Side-chain substitutions in a nanobody against a bacterial tRNA methyltransferase

The starting design was a nanobody modelled against a helical surface of a bacterial tRNA (guanosine(18)-2'-O)-methyltransferase. Nothing here was measured: every structure and every effect on binding is a prediction.

Target sequence: MDNKFIIDNLSPMVSENRLETFINVLNNRTYYITVVLEDLFQSHNASAVLRSCDCFGIQNVHVIENTYQFKENPDVSLGSSQWLTKFKYNSSENNSIKAIENLRKQGYRIVATTPHTNDVNLNDLDLEKGKIALFFGAELPGLSQTVLEQADEFVKIPMYGFTESFNISVSAAICLYDIVNRLKNSNIKWQLSELEKEELLAKWLKVSVRESEKILKLLKVRNS

Starting nanobody: DVQLQESGGGLVQAGGSLRLSCAASGSISRFFEMGWWRQAPGKEREFVARIFSASETRLADSVKGRFTISIDSAENTLALQMNRLKPEDTAVYYCFARGFRKYWGQGTQVTVSS

Backbone model:
């Protein structure tokens, strides 16, 4: 079904405020940064990261399930994940390799978050080099050896205390805040194209309008 | 970028009619919504009428039954037919269009004398 047809026929079925909110959020969404979660164990961390992605305008989230199944906690995400596009990798021997291959085909650099001394500081990560797939690992073991061997760059959040790492959901929020803020203050074309906006708006309208698939089928028959 | 230009305003006596037109510099099919807003002297700009794609329309209560909004796809224009005009309809009328951005025209004066 054509995205313009969906938008034209469903837009009148939401309130003015709802439509304005969709458009404002859509204009702040990006595919320039995507977040990749490898084997997150705890649902509250997973949900907190999804909530941060929504808040900072990161549309696509990639979820790798090698050891642990990704589970959301609705009390933490508070409905934020329904607006995100999630990709799951759980059917291969090495799901991390499949995710990396897919992301490279889409033109993403593989950027691993690690606390290692020789990593680039977060605020020094060069955003001009191209699209970023930012990888966050499991709570205790961190990123797998597969990701560490395949990564194009390594980034750290500088820390000056006795503690050598943050909780993963805190790390994600810090990274996204810094990167998205710098991106919006740059000349990089981070915004969605008009076609990408149409596709996403159509999806959000279908989620928001009750019985949308039935309505669209009836209208399609009437116009054919 | 898209430019909107209103026409058809003027002076009319109470009970009369006017037809406003709004021309767009690009195809109007790119918009989800088009409409008319008005601003009387010393007042805030207020909603008058809007139209979505396939003829879904909404009008302010103060103009229902008197005003009609329409799109002429062949002429690439939005129209507002205003009948049984009242002095309180006196205002600058602005064409409005919304896609992923909002666009406003420069406005056209409508004056209704008693």

Numbering runs sequentially along each chain, without an antibody scheme. In CDR1, Phe32 lay against the target's Ile7, Ile23 and Leu201. CDR2 gathered around target Pro12, and its Arg50 formed a salt bridge with target Glu16. In CDR3, Arg98 and Lys102 paired with target Glu16 and Glu20 respectively, while Phe100 rested on target Leu26, Lys197 and Glu198. Each round made one substitution in the best design so far.

1. R98T, in CDR3, was predicted to bind worse than the starting design. Arg98 had paired with target Glu16 and leaned on Ile23. Threonine has neither the charge nor the reach for that, a plausible cause, although the variant could not be placed reliably on the target.

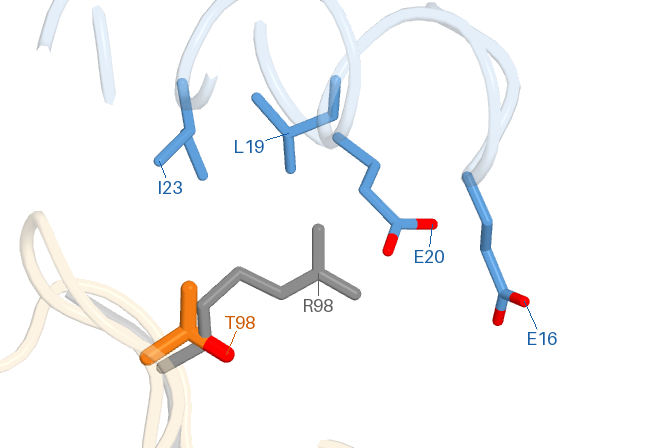
R98T, with the old side chain in gray, the new one in orange, and target Glu16, Leu19, Glu20 and Ile23 in blue. In every panel, a dashed line is a polar contact in that particular model; the text counts only contacts that most of the models share.

2. R98F also came out behind in the prediction, so the starting design stayed. No dependable pose emerged. A phenyl ring offers bulk for target Ile23 but cannot form a salt bridge, so both replacements suggested that positive charge mattered beside these glutamates.

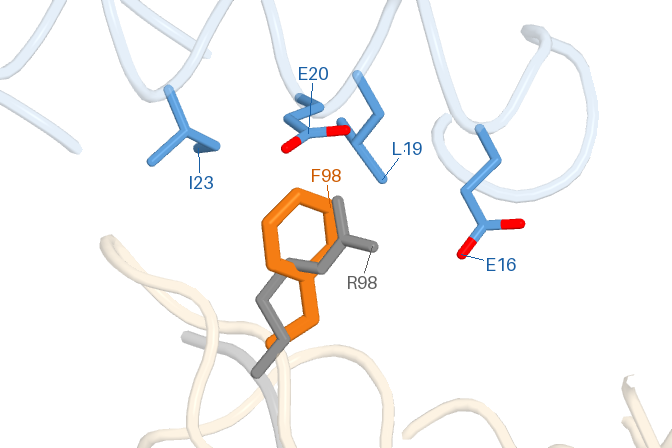
R98F beside target Glu16, Leu19, Glu20 and Ile23.

3. F32S, in CDR1, was expected to reduce affinity sharply and was dropped. Phe32 had covered the hydrophobic patch of target Ile7, Ile23 and Leu201. Small, polar serine would probably leave that patch bare, though the variant's position was uncertain.

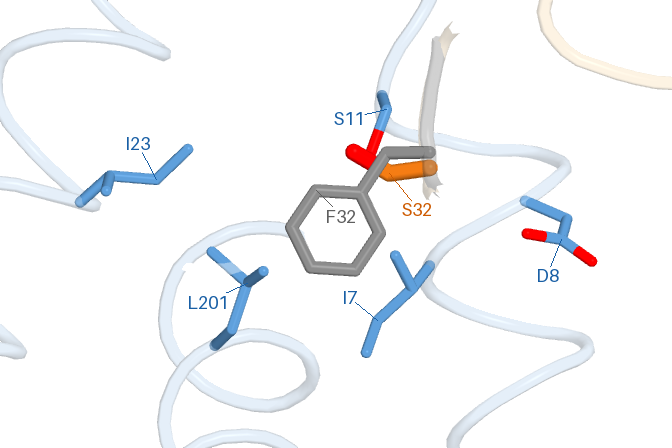
F32S with target Ile7, Ile23 and Leu201.

4. G99Y, in CDR3, was a better predicted binder and became the best design so far. Glycine had only grazed target Ile23, whereas tyrosine lay against Glu194 and Glu198 and hydrogen-bonded to the latter. Elsewhere, binder Arg58 gained a salt bridge to target Glu16, binder Glu33 no longer sat near that like charge, and CDR2 lost some packing on target Asp8 and Pro12. The tyrosine's own contacts probably helped, but these shifts may have contributed.

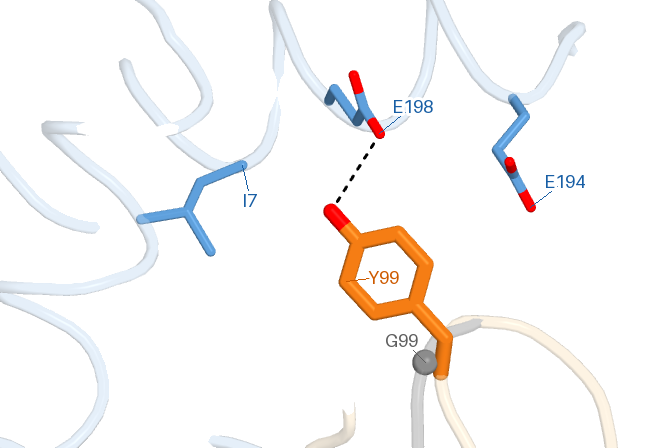
G99Y with target Ile7, Glu194 and Glu198.

5. F52A, in CDR2, left predicted binding about the same and was not kept. Phe52 had by now settled against target Glu16 and Leu19, while alanine just brushed Glu16. The ring apparently added little, a reminder that a visible contact need not be a valuable one.

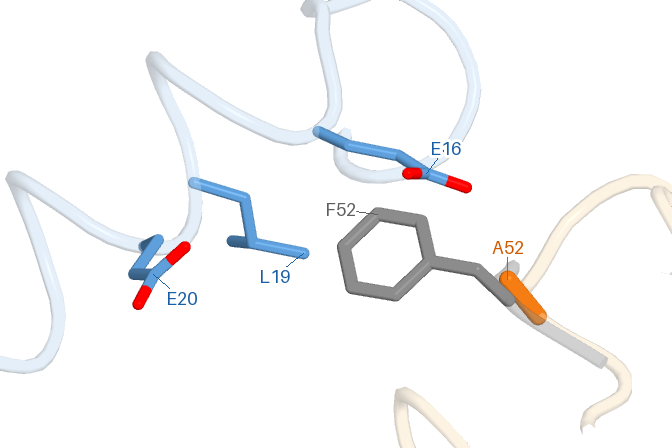
F52A near target Glu16, Leu19 and Glu20.

6. Y99F was expected to hurt, and Tyr99 stayed. Without its hydroxyl, the ring still met target Glu198 but lost the hydrogen bond to it, along with the packing on Glu194. This suggested that part of tyrosine's value lay in donating a hydrogen bond to the carboxylate.

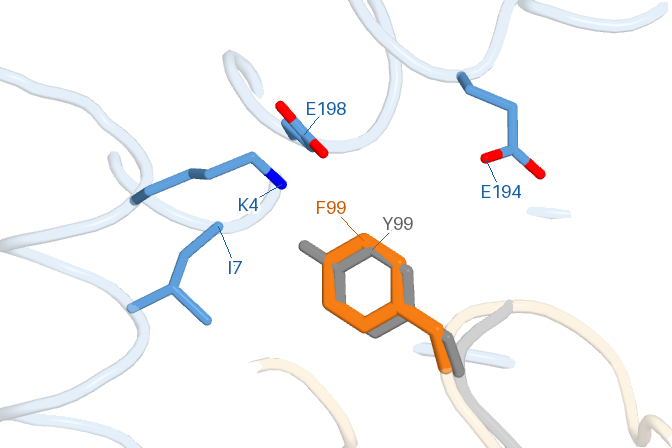
Y99F with target Lys4, Ile7, Glu194 and Glu198.

7. F52K made no real difference to the prediction, so Phe52 remained. Lysine kept contact with target Glu16 and added a salt bridge to it, but binder Arg58 lost its own. At target Glu194, a hydrogen bond from binder Tyr103 replaced packing by Tyr99. These trades may have cancelled out, or, as alanine suggested, the position simply mattered little.

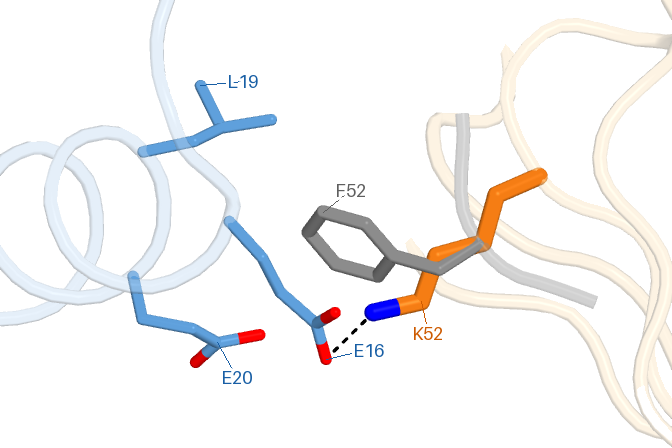
F52K near target Glu16, Leu19 and Glu20.

8. F100N, in CDR3, gave a far poorer predicted binder and was discarded. Phe100 had been seated among target Leu26, Glu194, Lys197, Glu198 and Leu201, with a backbone hydrogen bond to Asn27. The variant had no trustworthy pose, but a short polar amide is probably a poor partner for leucines and the carbon stems of charged side chains.

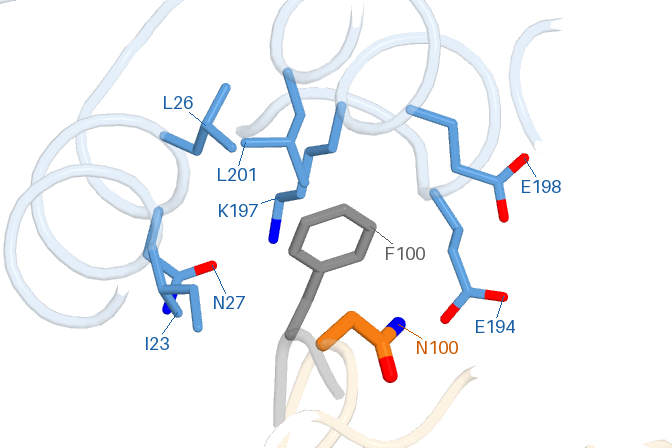
F100N laid onto the earlier design's pose, with target Leu26, Asn27, Lys197, Glu198 and Leu201.

9. With F32Y, the nanobody was predicted to bind far worse, and Phe32 was retained. Its ring had been surrounded by target Ile7, Leu19, Ile23 and Leu201. An added hydroxyl might crowd this site or be buried without a partner, but the modelled complex was too uncertain to tell.

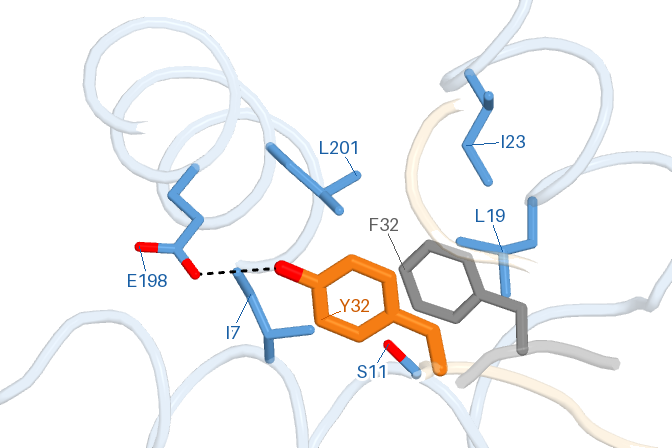
F32Y among target Ile7, Leu19, Ile23 and Leu201.

10. F32V came out behind in the prediction and was set aside. Valine only skimmed target Ile7, Ser11 and Leu19 and fell short of Ile23 and Leu201, while binder Tyr99 lost its packing on target Glu194. Hydrophobic character without the ring's reach seemed insufficient.

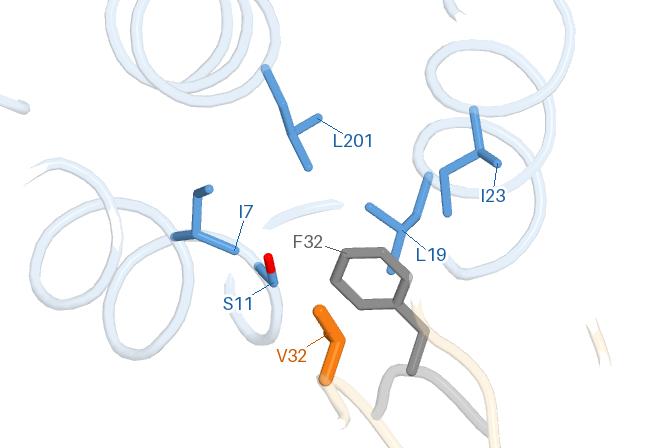
F32V with target Ile7, Ser11, Leu19, Ile23 and Leu201.

11. F100K was expected to hurt badly and was not carried forward. Lysine might look suited to target Glu194 and Glu198, but it would also bring a charge close to Leu26, Leu201 and Lys197. As with asparagine, no reliable pose was found, and lost hydrophobic packing was the likeliest shared cause.

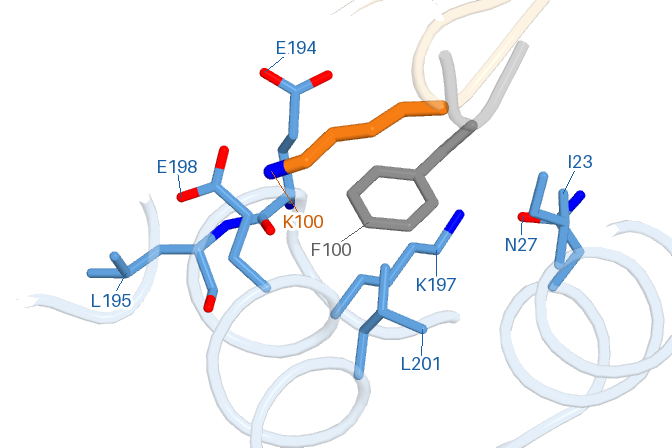
F100K laid onto the earlier design's pose, with target Glu194, Lys197, Glu198 and Leu201.

12. S53M, in CDR2, was expected to enhance affinity and joined G99Y in the best design so far. Serine had scarcely reached target Leu19, whereas methionine lay against Ser11 and Pro12. The longer, flexible side chain probably buried enough surface to outweigh the loss of binder Arg58's salt bridge to target Glu16.

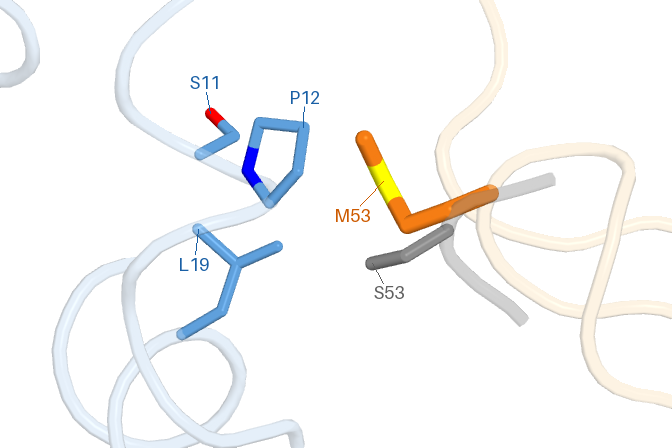
S53M beside target Ser11, Pro12 and Leu19.

13. F100L came out about level in the prediction, so Phe100 stayed. Leucine kept the backbone hydrogen bond to target Asn27 and the packing on Lys197, but not the ring's other contacts. Binder Arg30 also switched its salt bridge from target Glu194 to Asp8, coming close to the like charge of Lys4. Set beside asparagine and lysine, leucine suggested that position 100 needed hydrophobicity more than aromaticity.

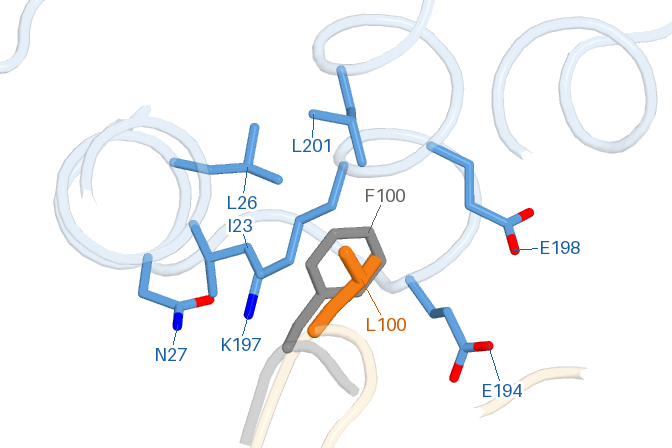
F100L with target Leu26, Asn27, Lys197 and Leu201.

14. E33Y, in CDR1, was predicted to bind far better and was added to the best design so far. Glu33 had held a negative charge near target Glu20. Tyrosine instead hydrogen-bonded to Glu20 and rested on Leu19, so it probably turned a repulsion into an attraction. Binder Ser29 and Phe31 also gained backbone hydrogen bonds to target Lys4, and binder Arg50 packed against target Glu16, while Phe52 gave up Glu16 and Leu19.

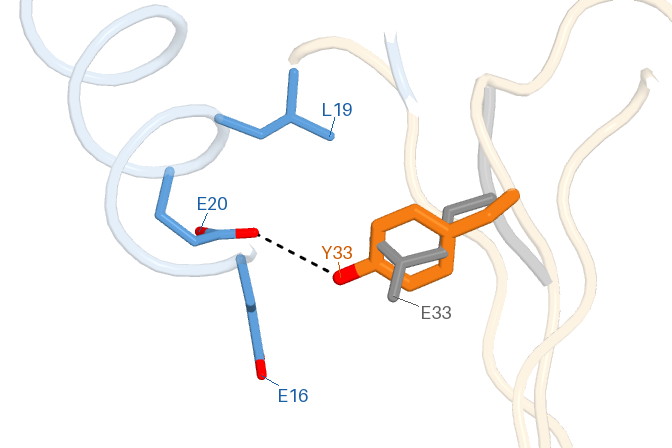
E33Y, with the old binder laid onto the new pose, near target Glu16, Leu19 and Glu20.

15. F32M fell far behind in the prediction and was rejected. Methionine met target Leu19 instead of Ile7, Ile23 and Leu201. Binder Tyr33 shifted its packing from target Leu19 to Glu16, and binder Phe31 lost its backbone hydrogen bond to target Lys4. A flexible chain apparently could not stand in for the flat ring.

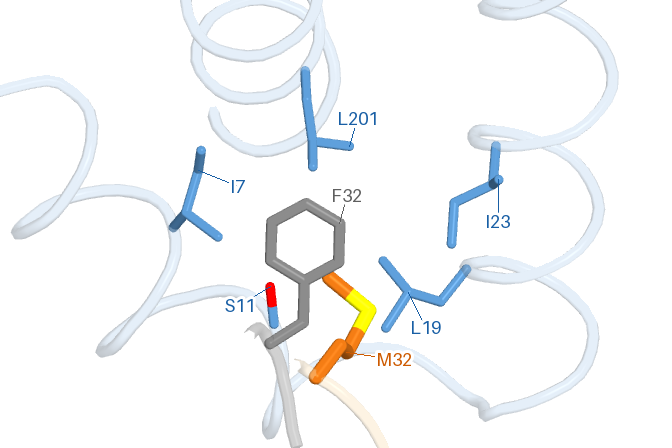
F32M among target Ile7, Leu19, Ile23 and Leu201.

The best design overall was E33Y/S53M/G99Y, from round 14. It was a far better predicted binder than the start, with a confidently modelled interface.

Final nanobody: DVQLQESGGGLVQAGGSLRLSCAASGSISRFFYMGWWRQAPGKEREFVARIFMASETRLADSVKGRFTISIDSAENTLALQMNRLKPEDTAVYYCFARYFRKYWGQGTQVTVSS

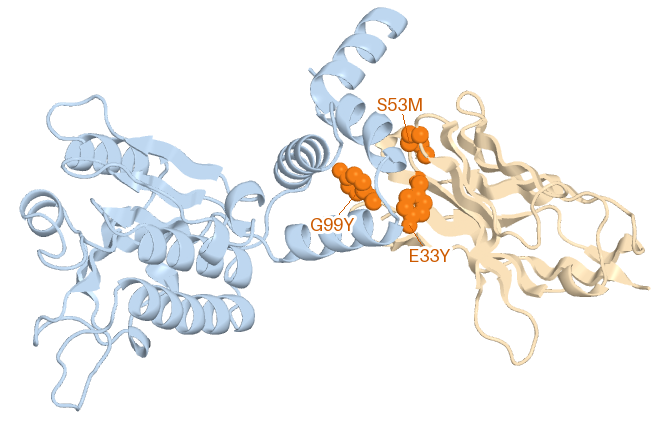
The whole final complex, with the target in pale blue, the binder in pale orange and the E33Y/S53M/G99Y side chains as orange spheres.

For this target, the predictions favor hydrophobic anchors flanked by partners for its glutamates. Binder position 32 wants phenylalanine over target Ile7, Ile23 and Leu201. Position 100 needs a sizeable hydrophobic side chain, with leucine about as good as phenylalanine. Tyrosines at 33 and 99 combine packing with hydrogen bonds to target Glu20 and Glu198, and arginine is favored at 98, where it paired with target Glu20 in the final model. Methionine is preferred to serine at 53, where it ended up against target Asp8, while position 52 was tolerant when tested. The predictions argue against replacing Phe32, even conservatively, and against polar or charged residues at 100, neutral ones at 98, losing the hydroxyl at 99, or leaving an acidic side chain at 33 facing the target's glutamates.